# Binding a strand edge and its neighbouring helix on a Moorena hydrolase

A glutamate sits on a helix in the middle of our site, a charged side chain surrounded largely by leucines and isoleucines. It belongs to our target, an alpha/beta hydrolase family protein from Moorena, of which we may be seeing just one domain.

Here is the target: MERQELFESKGAKIYGTLTLPEGVENPSACLFIGGSFPQTREGNLDNSKTDWFPTPLPERNLFRDEARILEEIGIATFRYDKRGCGQSEGNFNTTRLFDLVDDARMALEWMRSIPEIDSSRIGVLGQIDILTALEER

And here is our starting minibinder, 69 residues long: MDLFLIVEVFYGVNEDGDEVLRFRATYDEDDEEKVEAYEIIVSGLSDEVFLSELKSVLKKIFDKLKNAR

The predicted pose of the binder on its target:
Amino acid sequence: MERQELFESKGAKIYGTLTLPEGVENPSACLFIGGSFPQTREGNLDNSKTDWFPTPLPERNLFRDEARILEEIGIATFRYDKRGCGQSEGNFNTTRLFDLVDDARMALEWMRSIPEIDSSRIGVLGQIDILTALEER
Amino acid sequence: MDLFLIVEVFYGVNEDGDEVLRFRATYDEDDEEKVEAYEIIVSGLSDEVFLSELKSVLKKIFDKLKNAR
């Protein structure tokens, strides 16, 4: 079951999708964190935010596929549009790495606050540059 | 920050020019930090085979989070 959610971070509303496995009480959960590129919650580049490629890139939907796989095995997931991407507020062109790290921290704190998951068993899946900075803080 | 499981994902190209997707999972087991690594060579795979490979890798990794051990 998918549910649309939002959280606030540094003056912006960040929008995402919570996936909850049906029939699983108090599931473990995983937060998906994109890298430093302008990515939507599905894991695709938001082409409206970059002109790095002369043609539109194929949509791989990696985060969506991973969320569906984890749902099948009884794990909840949260994936969100990065600041300035997709439905999320902000301006990606003025977004810095630590802004993205702060957003990820706020997403994790939001997940710890919701009653539908086991907040003591939350993992993360994401790009190494953001995860490294998140761990150090 | 205490996280139960950390999965680092890297997308790249290997020496042969193949697209690869690599996973590095870090978790605690028996009071010892464990690190496991997995790789999927993406080049040449149909979408169906790729999803099957991805499901296999994620099941192995996330079994650790599903179980409270």
């Amino acid at each position: 079951m998918e549910r649309q959610e939002l959280f606030e971070s540094k003056g912006a509303k960040i929008y995402g999708t919570l996936t909850l496995p049906e029939g699983v009480e108090n599931p473990s959960a995983c937060l998906f964190i994109g890298g430093s590129f302008p990515q939507t919650r599905e894991g695709n580049l938001d082409n409206s935010k970059t002109d790095w490629f002369p043609t539109p890139l194929p949509e791989r939907n990696l985060f969506r596929d991973e969320a569906r796989i984890l749902e099948e095995i009884g794990i909840a997931t949260f994936r969100y549009d990065k600041r300035g991407c997709g439905q999320s507020e902000g301006n990606f062109n003025t977004t810095r790495l630590f802004d993205l790290v702060d957003d990820a921290r706020m997403a994790l704190e939001w997940m710890r606050s919701i009653p539908e998951i086991d907040s003591s068993r939350i993992g993360v899946l994401g790009q190494i540059d953001i995860l490294t900075a998140l761990e150090e803080r | 920050m205490d996280l139960f499981l950390i999965v680092e994902v890297f997308y790249g190209v290997n020496e042969d020019g193949d697209e690869v997707l690599r996973f590095r999972a870090t978790y605690d087991e028996d009071d010892e930090e464990k690190v496991e690594a997995y790789e999927i060579i993406v080049s040449g795979l149909s979408d169906e085979v790729f999803l099957s490979e991805l499901k296999s890798v994620l099941k192995k990794i996330f079994d650790k989070l599903k179980n409270a051990r």

Every structure and outcome we discuss is computed, with no binding measured in the laboratory.

That glutamate is the target's Glu66. The binder's first helix lies across it and the nearby Ile69, Leu70 and Ile73, while the binder's first strand and the loop before it pair with the target strand running from Ile122 to Gly126. Each variant is built on the best design so far, the incumbent, and compared with it.

## The strand entrance and the helix face

We begin with F4N, in the binder's opening loop. Phe4 rests against target Arg121 and pairs its backbone with Ile122. Predicted affinity increases, and the variant becomes the incumbent. Asn4 keeps those contacts and adds hydrogen bonds to the backbone of target Ser120 and Ile122. Its amide probably helps by satisfying polar groups that a phenyl ring cannot.

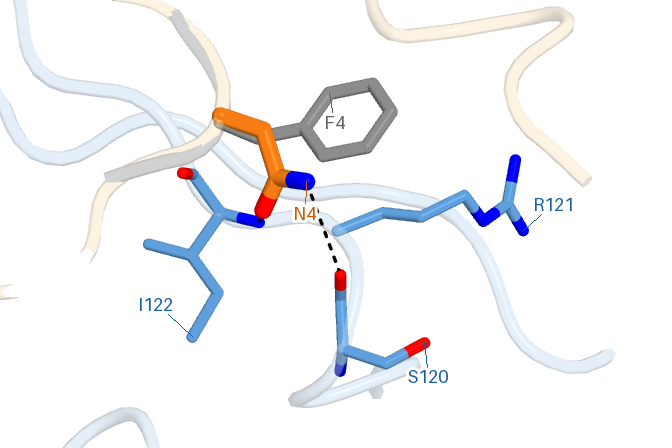
F4N beside target Ser120, Arg121 and Ile122, with the old side chain gray, the new one orange and the target's residues blue. Only one of the repeated predictions is pictured each time, with dashes for its possible hydrogen bonds; the description keeps to bonds found in a majority of the models.

On the binder's helix, L54Y replaces a leucine that lies against target Glu66 and Ile69. Predicted affinity is far lower, so Leu54 stays. The tyrosine keeps both neighbours and hydrogen-bonds to Glu66, but binder Leu21 loses target Leu62, and binder Leu51 loses target Asp65. The larger ring may prop the surfaces apart, costing more than the bond returns.

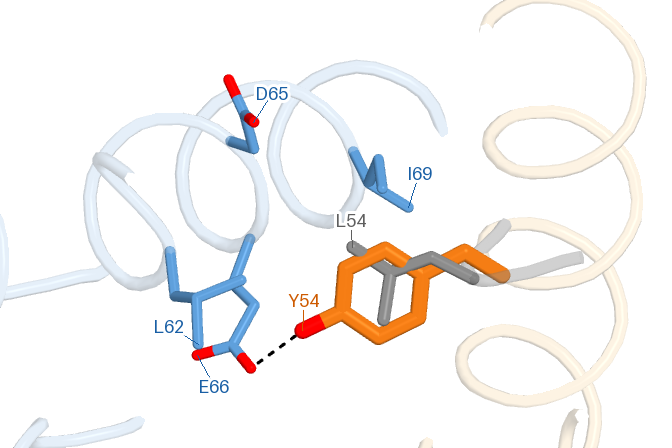
L54Y with target Leu62, Asp65, Glu66 and Ile69.

Now take L58R+A68V. Binder Leu58 also touches target Glu66 and Ile69, and Ala68, in the binder's tail, meets target Arg121. Predicted affinity decreases sharply, and the incumbent stands. The binder cannot be placed reliably, so we have no new contacts to read. A charge in largely hydrophobic surroundings is a plausible cause, though we cannot separate the substitutions.

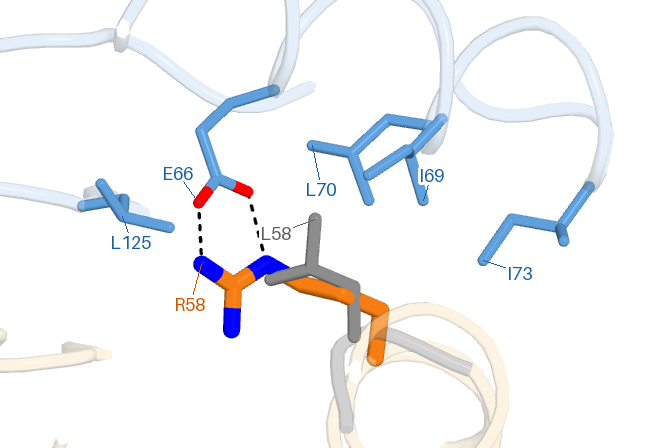
L58R with target Glu66, Ile69, Leu70, Ile73 and Leu125.

V7Q+L58Y changes the same leucine along with binder Val7, which touches target Leu125 and pairs with the backbone of Val124 and Gly126. The variant has much lower predicted affinity and is dropped. Gln7 preserves the valine's contacts, while Tyr58 hydrogen-bonds to target Glu66 and reaches Leu70 and Leu125. However, binder Leu21 and Leu54 lose target Leu62 and Glu66, respectively. The ring may disturb the helix's seating, and the glutamine could contribute too.

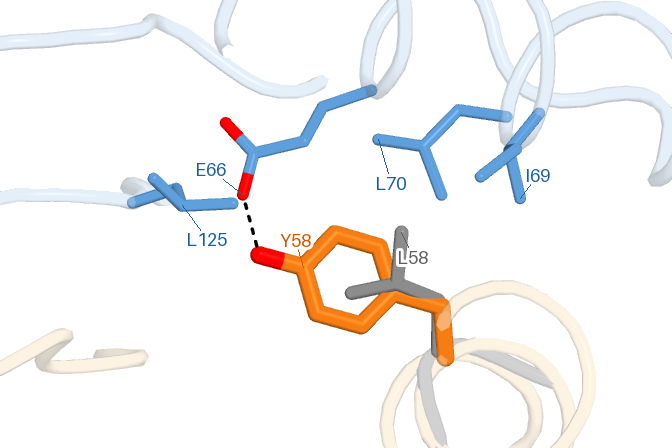
L58Y among target Glu66, Ile69, Leu70 and Leu125.

Further along the helix comes F62R+L65M. Binder Phe62 nestles among target Cys30, Leu70, Ile75 and Leu125, and binder Leu65 meets target Ser28 and Arg121 through Gly123. We see a large decrease in predicted affinity and keep neither substitution. Arg62 hydrogen-bonds to the backbone of target Ile73 but retains only Ile75 of the ring's partners. Met65 shifts to target Cys30, and the binder's far end releases target Arg121. Taking the ring out of its hydrophobic pocket is a likely cost.

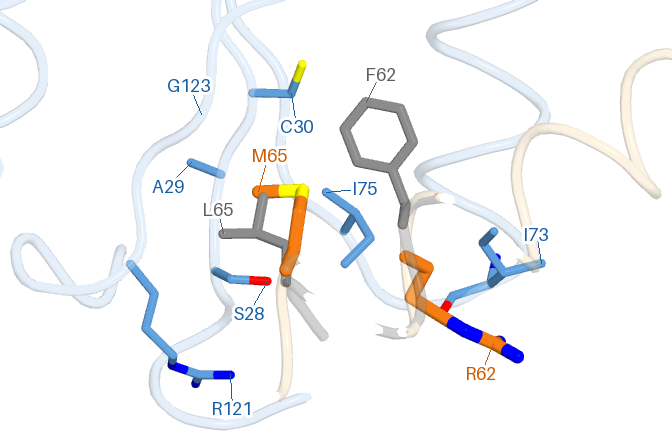
F62R+L65M with target Ser28, Cys30, Ile73, Ile75 and Arg121.

## The paired strands and their flanks

Back in the opening loop, L3V shortens a binder side chain that touches target Leu108 and Val124. Predicted affinity is higher, and L3V joins F4N in the incumbent. Val3 holds both partners and adds target Ile122, while binder Ile6 regains a contact with target Glu135 that disappeared with F4N. Valine favors extended backbones, which may suit the approach to a paired strand.

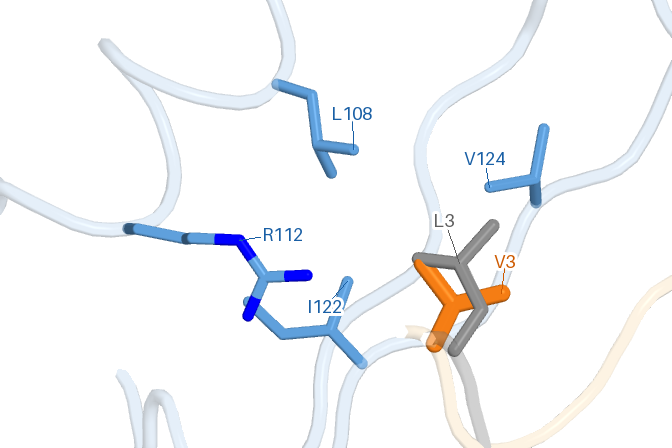
L3V beside target Leu108, Arg112, Ile122 and Val124.

L58Y+L65D replaces the binder leucine over target Glu66 and Ile69, and the one beside target Ser28 and Arg121 through Gly123. Predicted affinity decreases steeply, and both leucines stay. Tyr58 again bonds to target Glu66, with the same losses at binder Leu21 and Leu54. The new aspartate finds no lasting partner, and binder Phe62 loses target Leu125. Crowding at one position and lost hydrophobic contact at the other could both matter.

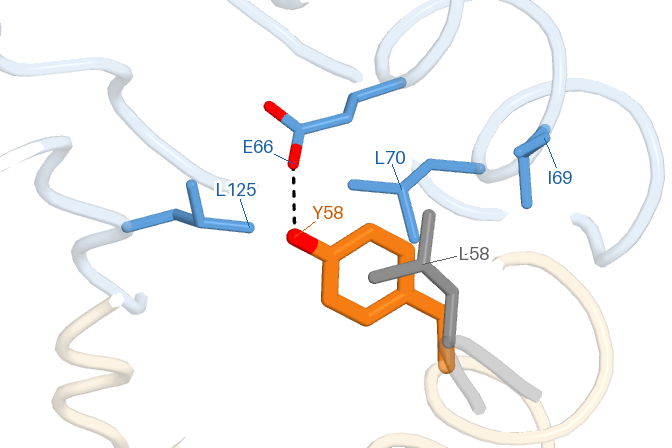
L58Y with target Glu66, Ile69, Leu70 and Leu125.

Consider V9Q+F10E, on the binder's first strand. Val9 touches target Leu125 and pairs with Gly126, whereas Phe10 has no consistent target contact. Here predicted affinity increases, and we carry both forward. Gln9 retains the valine's contacts, reaches target Leu62 and hydrogen-bonds to Glu66. Glu10 only grazes target Ile128, and binder Tyr11 gains target Leu62. A flexible amide arriving from the strand may satisfy Glu66 without crowding the helices, although the gain belongs to the pair.

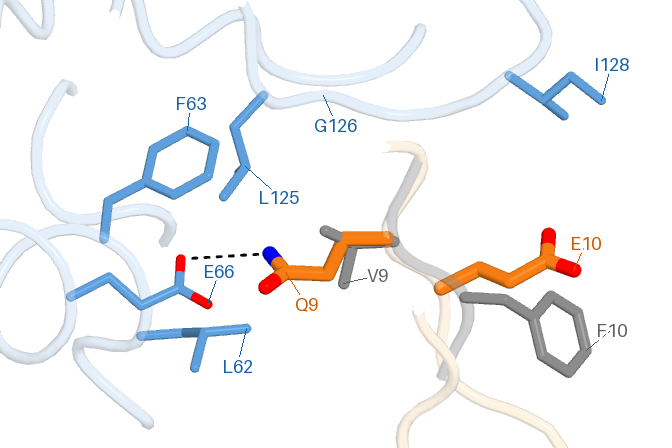
V9Q+F10E with target Leu62, Phe63, Glu66, Leu125, Gly126 and Ile128.

I6V trims binder Ile6, which lies against target Val124 and Glu135. Predicted affinity is about the same, so the incumbent remains. Val6 keeps Val124 and gives up Glu135, suggesting that the latter contact is worth little.

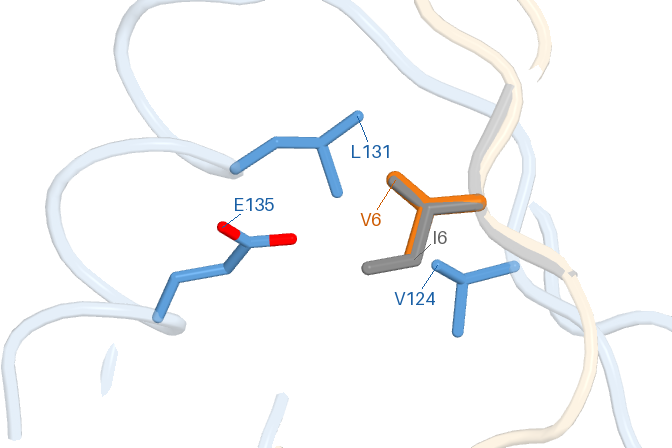
I6V near target Val124, Leu131 and Glu135.

In L5Q+V35I, binder Leu5 starts with backbone pairing to target Val124, and binder Val35 with no steady partner on the target. Predicted affinity is lower, and we set the variant aside. Gln5 keeps the pairing and Ile35 remains uninvolved, yet binder Met1, Val3 and Tyr11 lose target Glu135, Ile122 and Leu62, respectively. The helix end gains contacts with target Ser28 and Ile73. The binder may settle differently, but the substituted residues' own contacts do not explain the result.

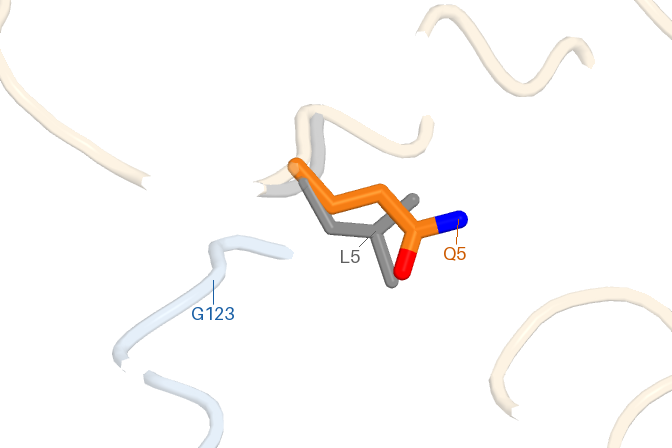
L5Q beside target Gly123.

## The helix face and the strand's side chains

L51K+L58I alters binder Leu51, which touches target Asp65, and binder Leu58, over target Glu66 and Ile69. This leaves predicted affinity essentially unchanged, and the incumbent stays. Lys51 merely brushes Asp65, while Ile58 keeps the leucine's partners and adds target Leu70. Set beside the arginine and tyrosine variants, this suggests that position 58 suits a medium-sized aliphatic side chain.

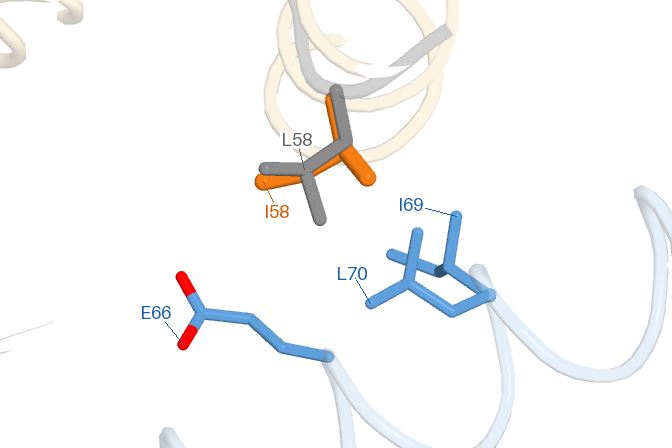
L58I against target Glu66, Ile69 and Leu70.

With I6M+R69Q we revisit binder Ile6, next to target Val124 and Glu135, and change binder Arg69, which skims target Ser120. Predicted affinity holds level, and neither is adopted. Met6 trades Glu135 for target Leu131, and Gln69 has no stable contact. Position 6 seems to accept several hydrophobic shapes that reach Val124.

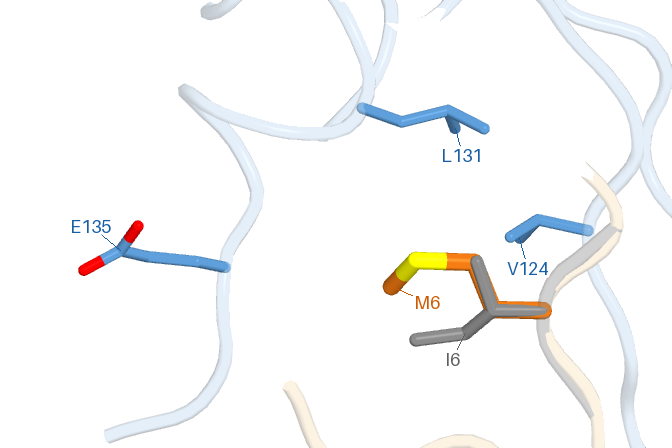
I6M with target Val124, Leu131 and Glu135.

Y11W enlarges the binder ring that lies against target Arg60 and Leu62. There is no clear change in predicted affinity, so Tyr11 stays. Tryptophan touches the same residues, and its extra surface apparently adds little.

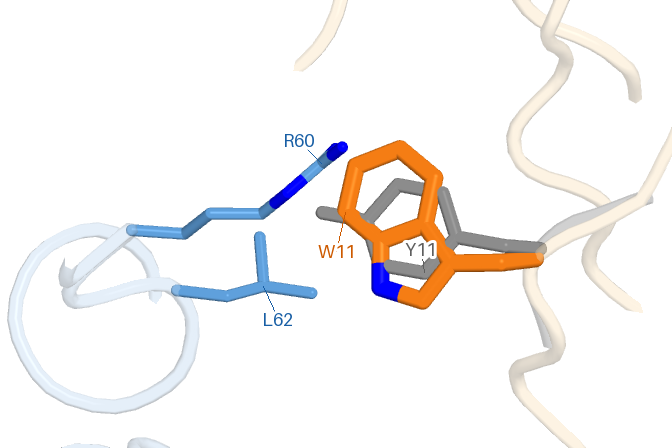
Y11W beside target Arg60 and Leu62.

## The opening loop and the helix tip

M1L replaces binder Met1, which contacts target Val124, Leu134 and Glu135. Predicted affinity is comparable, and we keep the methionine. Leu1 lets go of Val124 but holds the others, perhaps at little cost because binder Val3 and Ile6 also cover that valine.

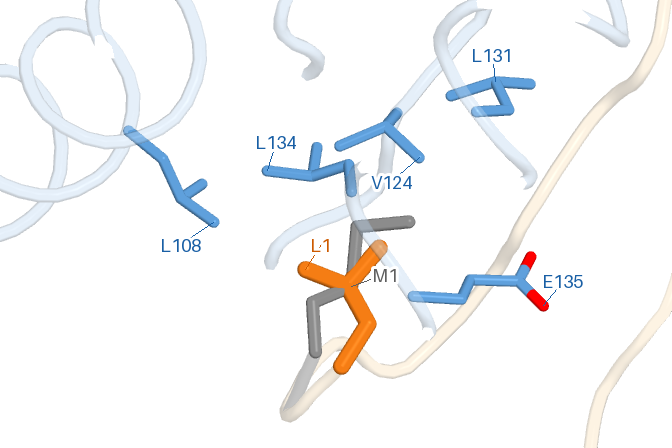
M1L with target Leu108, Val124, Leu131, Leu134 and Glu135.

D2G+D28N removes two negative charges from the binder. Asp2 hydrogen-bonds through its backbone to target Arg112, and Asp28 makes no persistent target contact. Predicted affinity hardly moves, leaving the incumbent in place. Gly2 keeps the bond, which needs no binder side chain, and the backbone of binder Met1 now bonds to Arg112 too. Asn28 stays out of contact, so neither carboxylate appears important here.

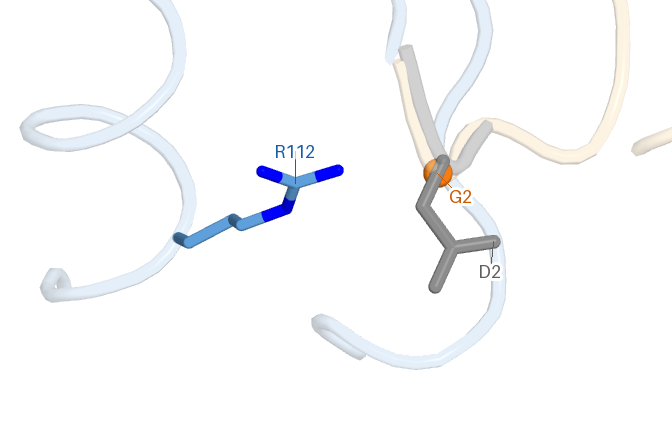
D2G beside target Arg112.

V3A+F62Q changes binder Val3, against target Leu108, Ile122 and Val124, and binder Phe62, among target Cys30, Leu70, Ile75 and Leu125. Predicted affinity is far lower, and the variant is discarded. Ala3 reaches only Val124, and binder Asp2 and Ile6 lose target Arg112 and Val124, respectively. Gln62 touches just target Ile73 and Ile75. Both substitutions give up hydrophobic contact, so either could drive the decrease.

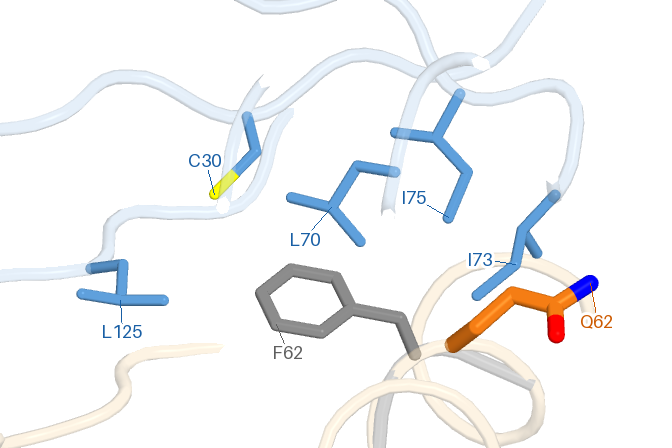
F62Q with target Cys30, Leu70, Ile73, Ile75 and Leu125.

K66D reverses the charge of binder Lys66, which hydrogen-bonds to the backbone of target Ile73 and, through its own backbone, to Arg121. Predicted affinity stays about where it is, and so we retain the lysine. Asp66 forms a salt bridge with target Arg121, while binder Ala68 loses its contact with that arginine. The gains and losses may simply cancel.

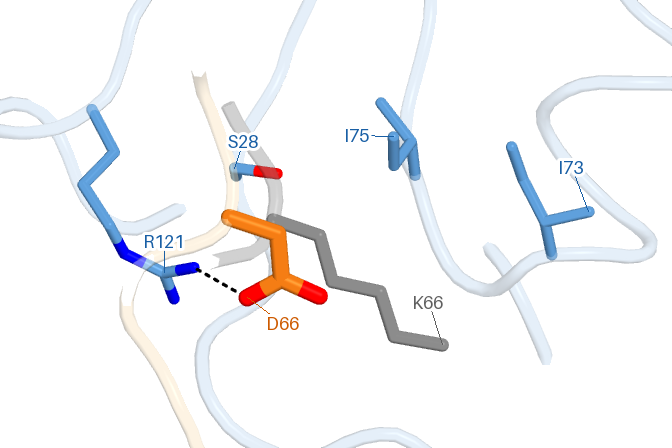
K66D with target Ser28, Ile73, Ile75 and Arg121.

## The whole interface

The best design overall carries L3V+F4N+V9Q+F10E. Its predicted affinity is far higher than that of the starting design, and its interface is modelled with confidence.

Here is its sequence: MDVNLIVEQEYGVNEDGDEVLRFRATYDEDDEEKVEAYEIIVSGLSDEVFLSELKSVLKKIFDKLKNAR

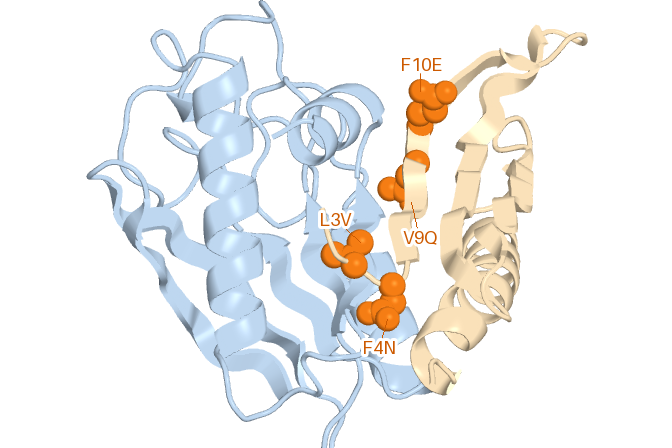
The final complex, with the target pale blue, the binder pale orange and the side chains of L3V+F4N+V9Q+F10E as orange spheres.

So what does this target want? The predictions favor a binder that pairs its backbone with target Ile122, Val124 and Gly126. At one end of that pairing, they favor a valine at binder position 3 and an asparagine at 4 that bonds to the target's backbone. At the other, they favor a glutamine at 9 reaching target Glu66, seen only together with glutamate at 10. Binder positions 1, 6 and 11 tolerate the similar hydrophobic or aromatic side chains tried, while leucine remains the safer choice at 5.

On the binder's helix, the predictions favor leucine at 54, leucine or isoleucine at 58, phenylalanine at 62 in the pocket by target Cys30, and leucine at 65. They argue against tyrosine at 54 and, on the less direct evidence of paired substitutions, against tyrosine or arginine at 58, polar residues at 62, aspartate at 65 and alanine at 3. Around target Glu66, they favor a hydrogen bond that leaves the surrounding hydrophobic contacts intact.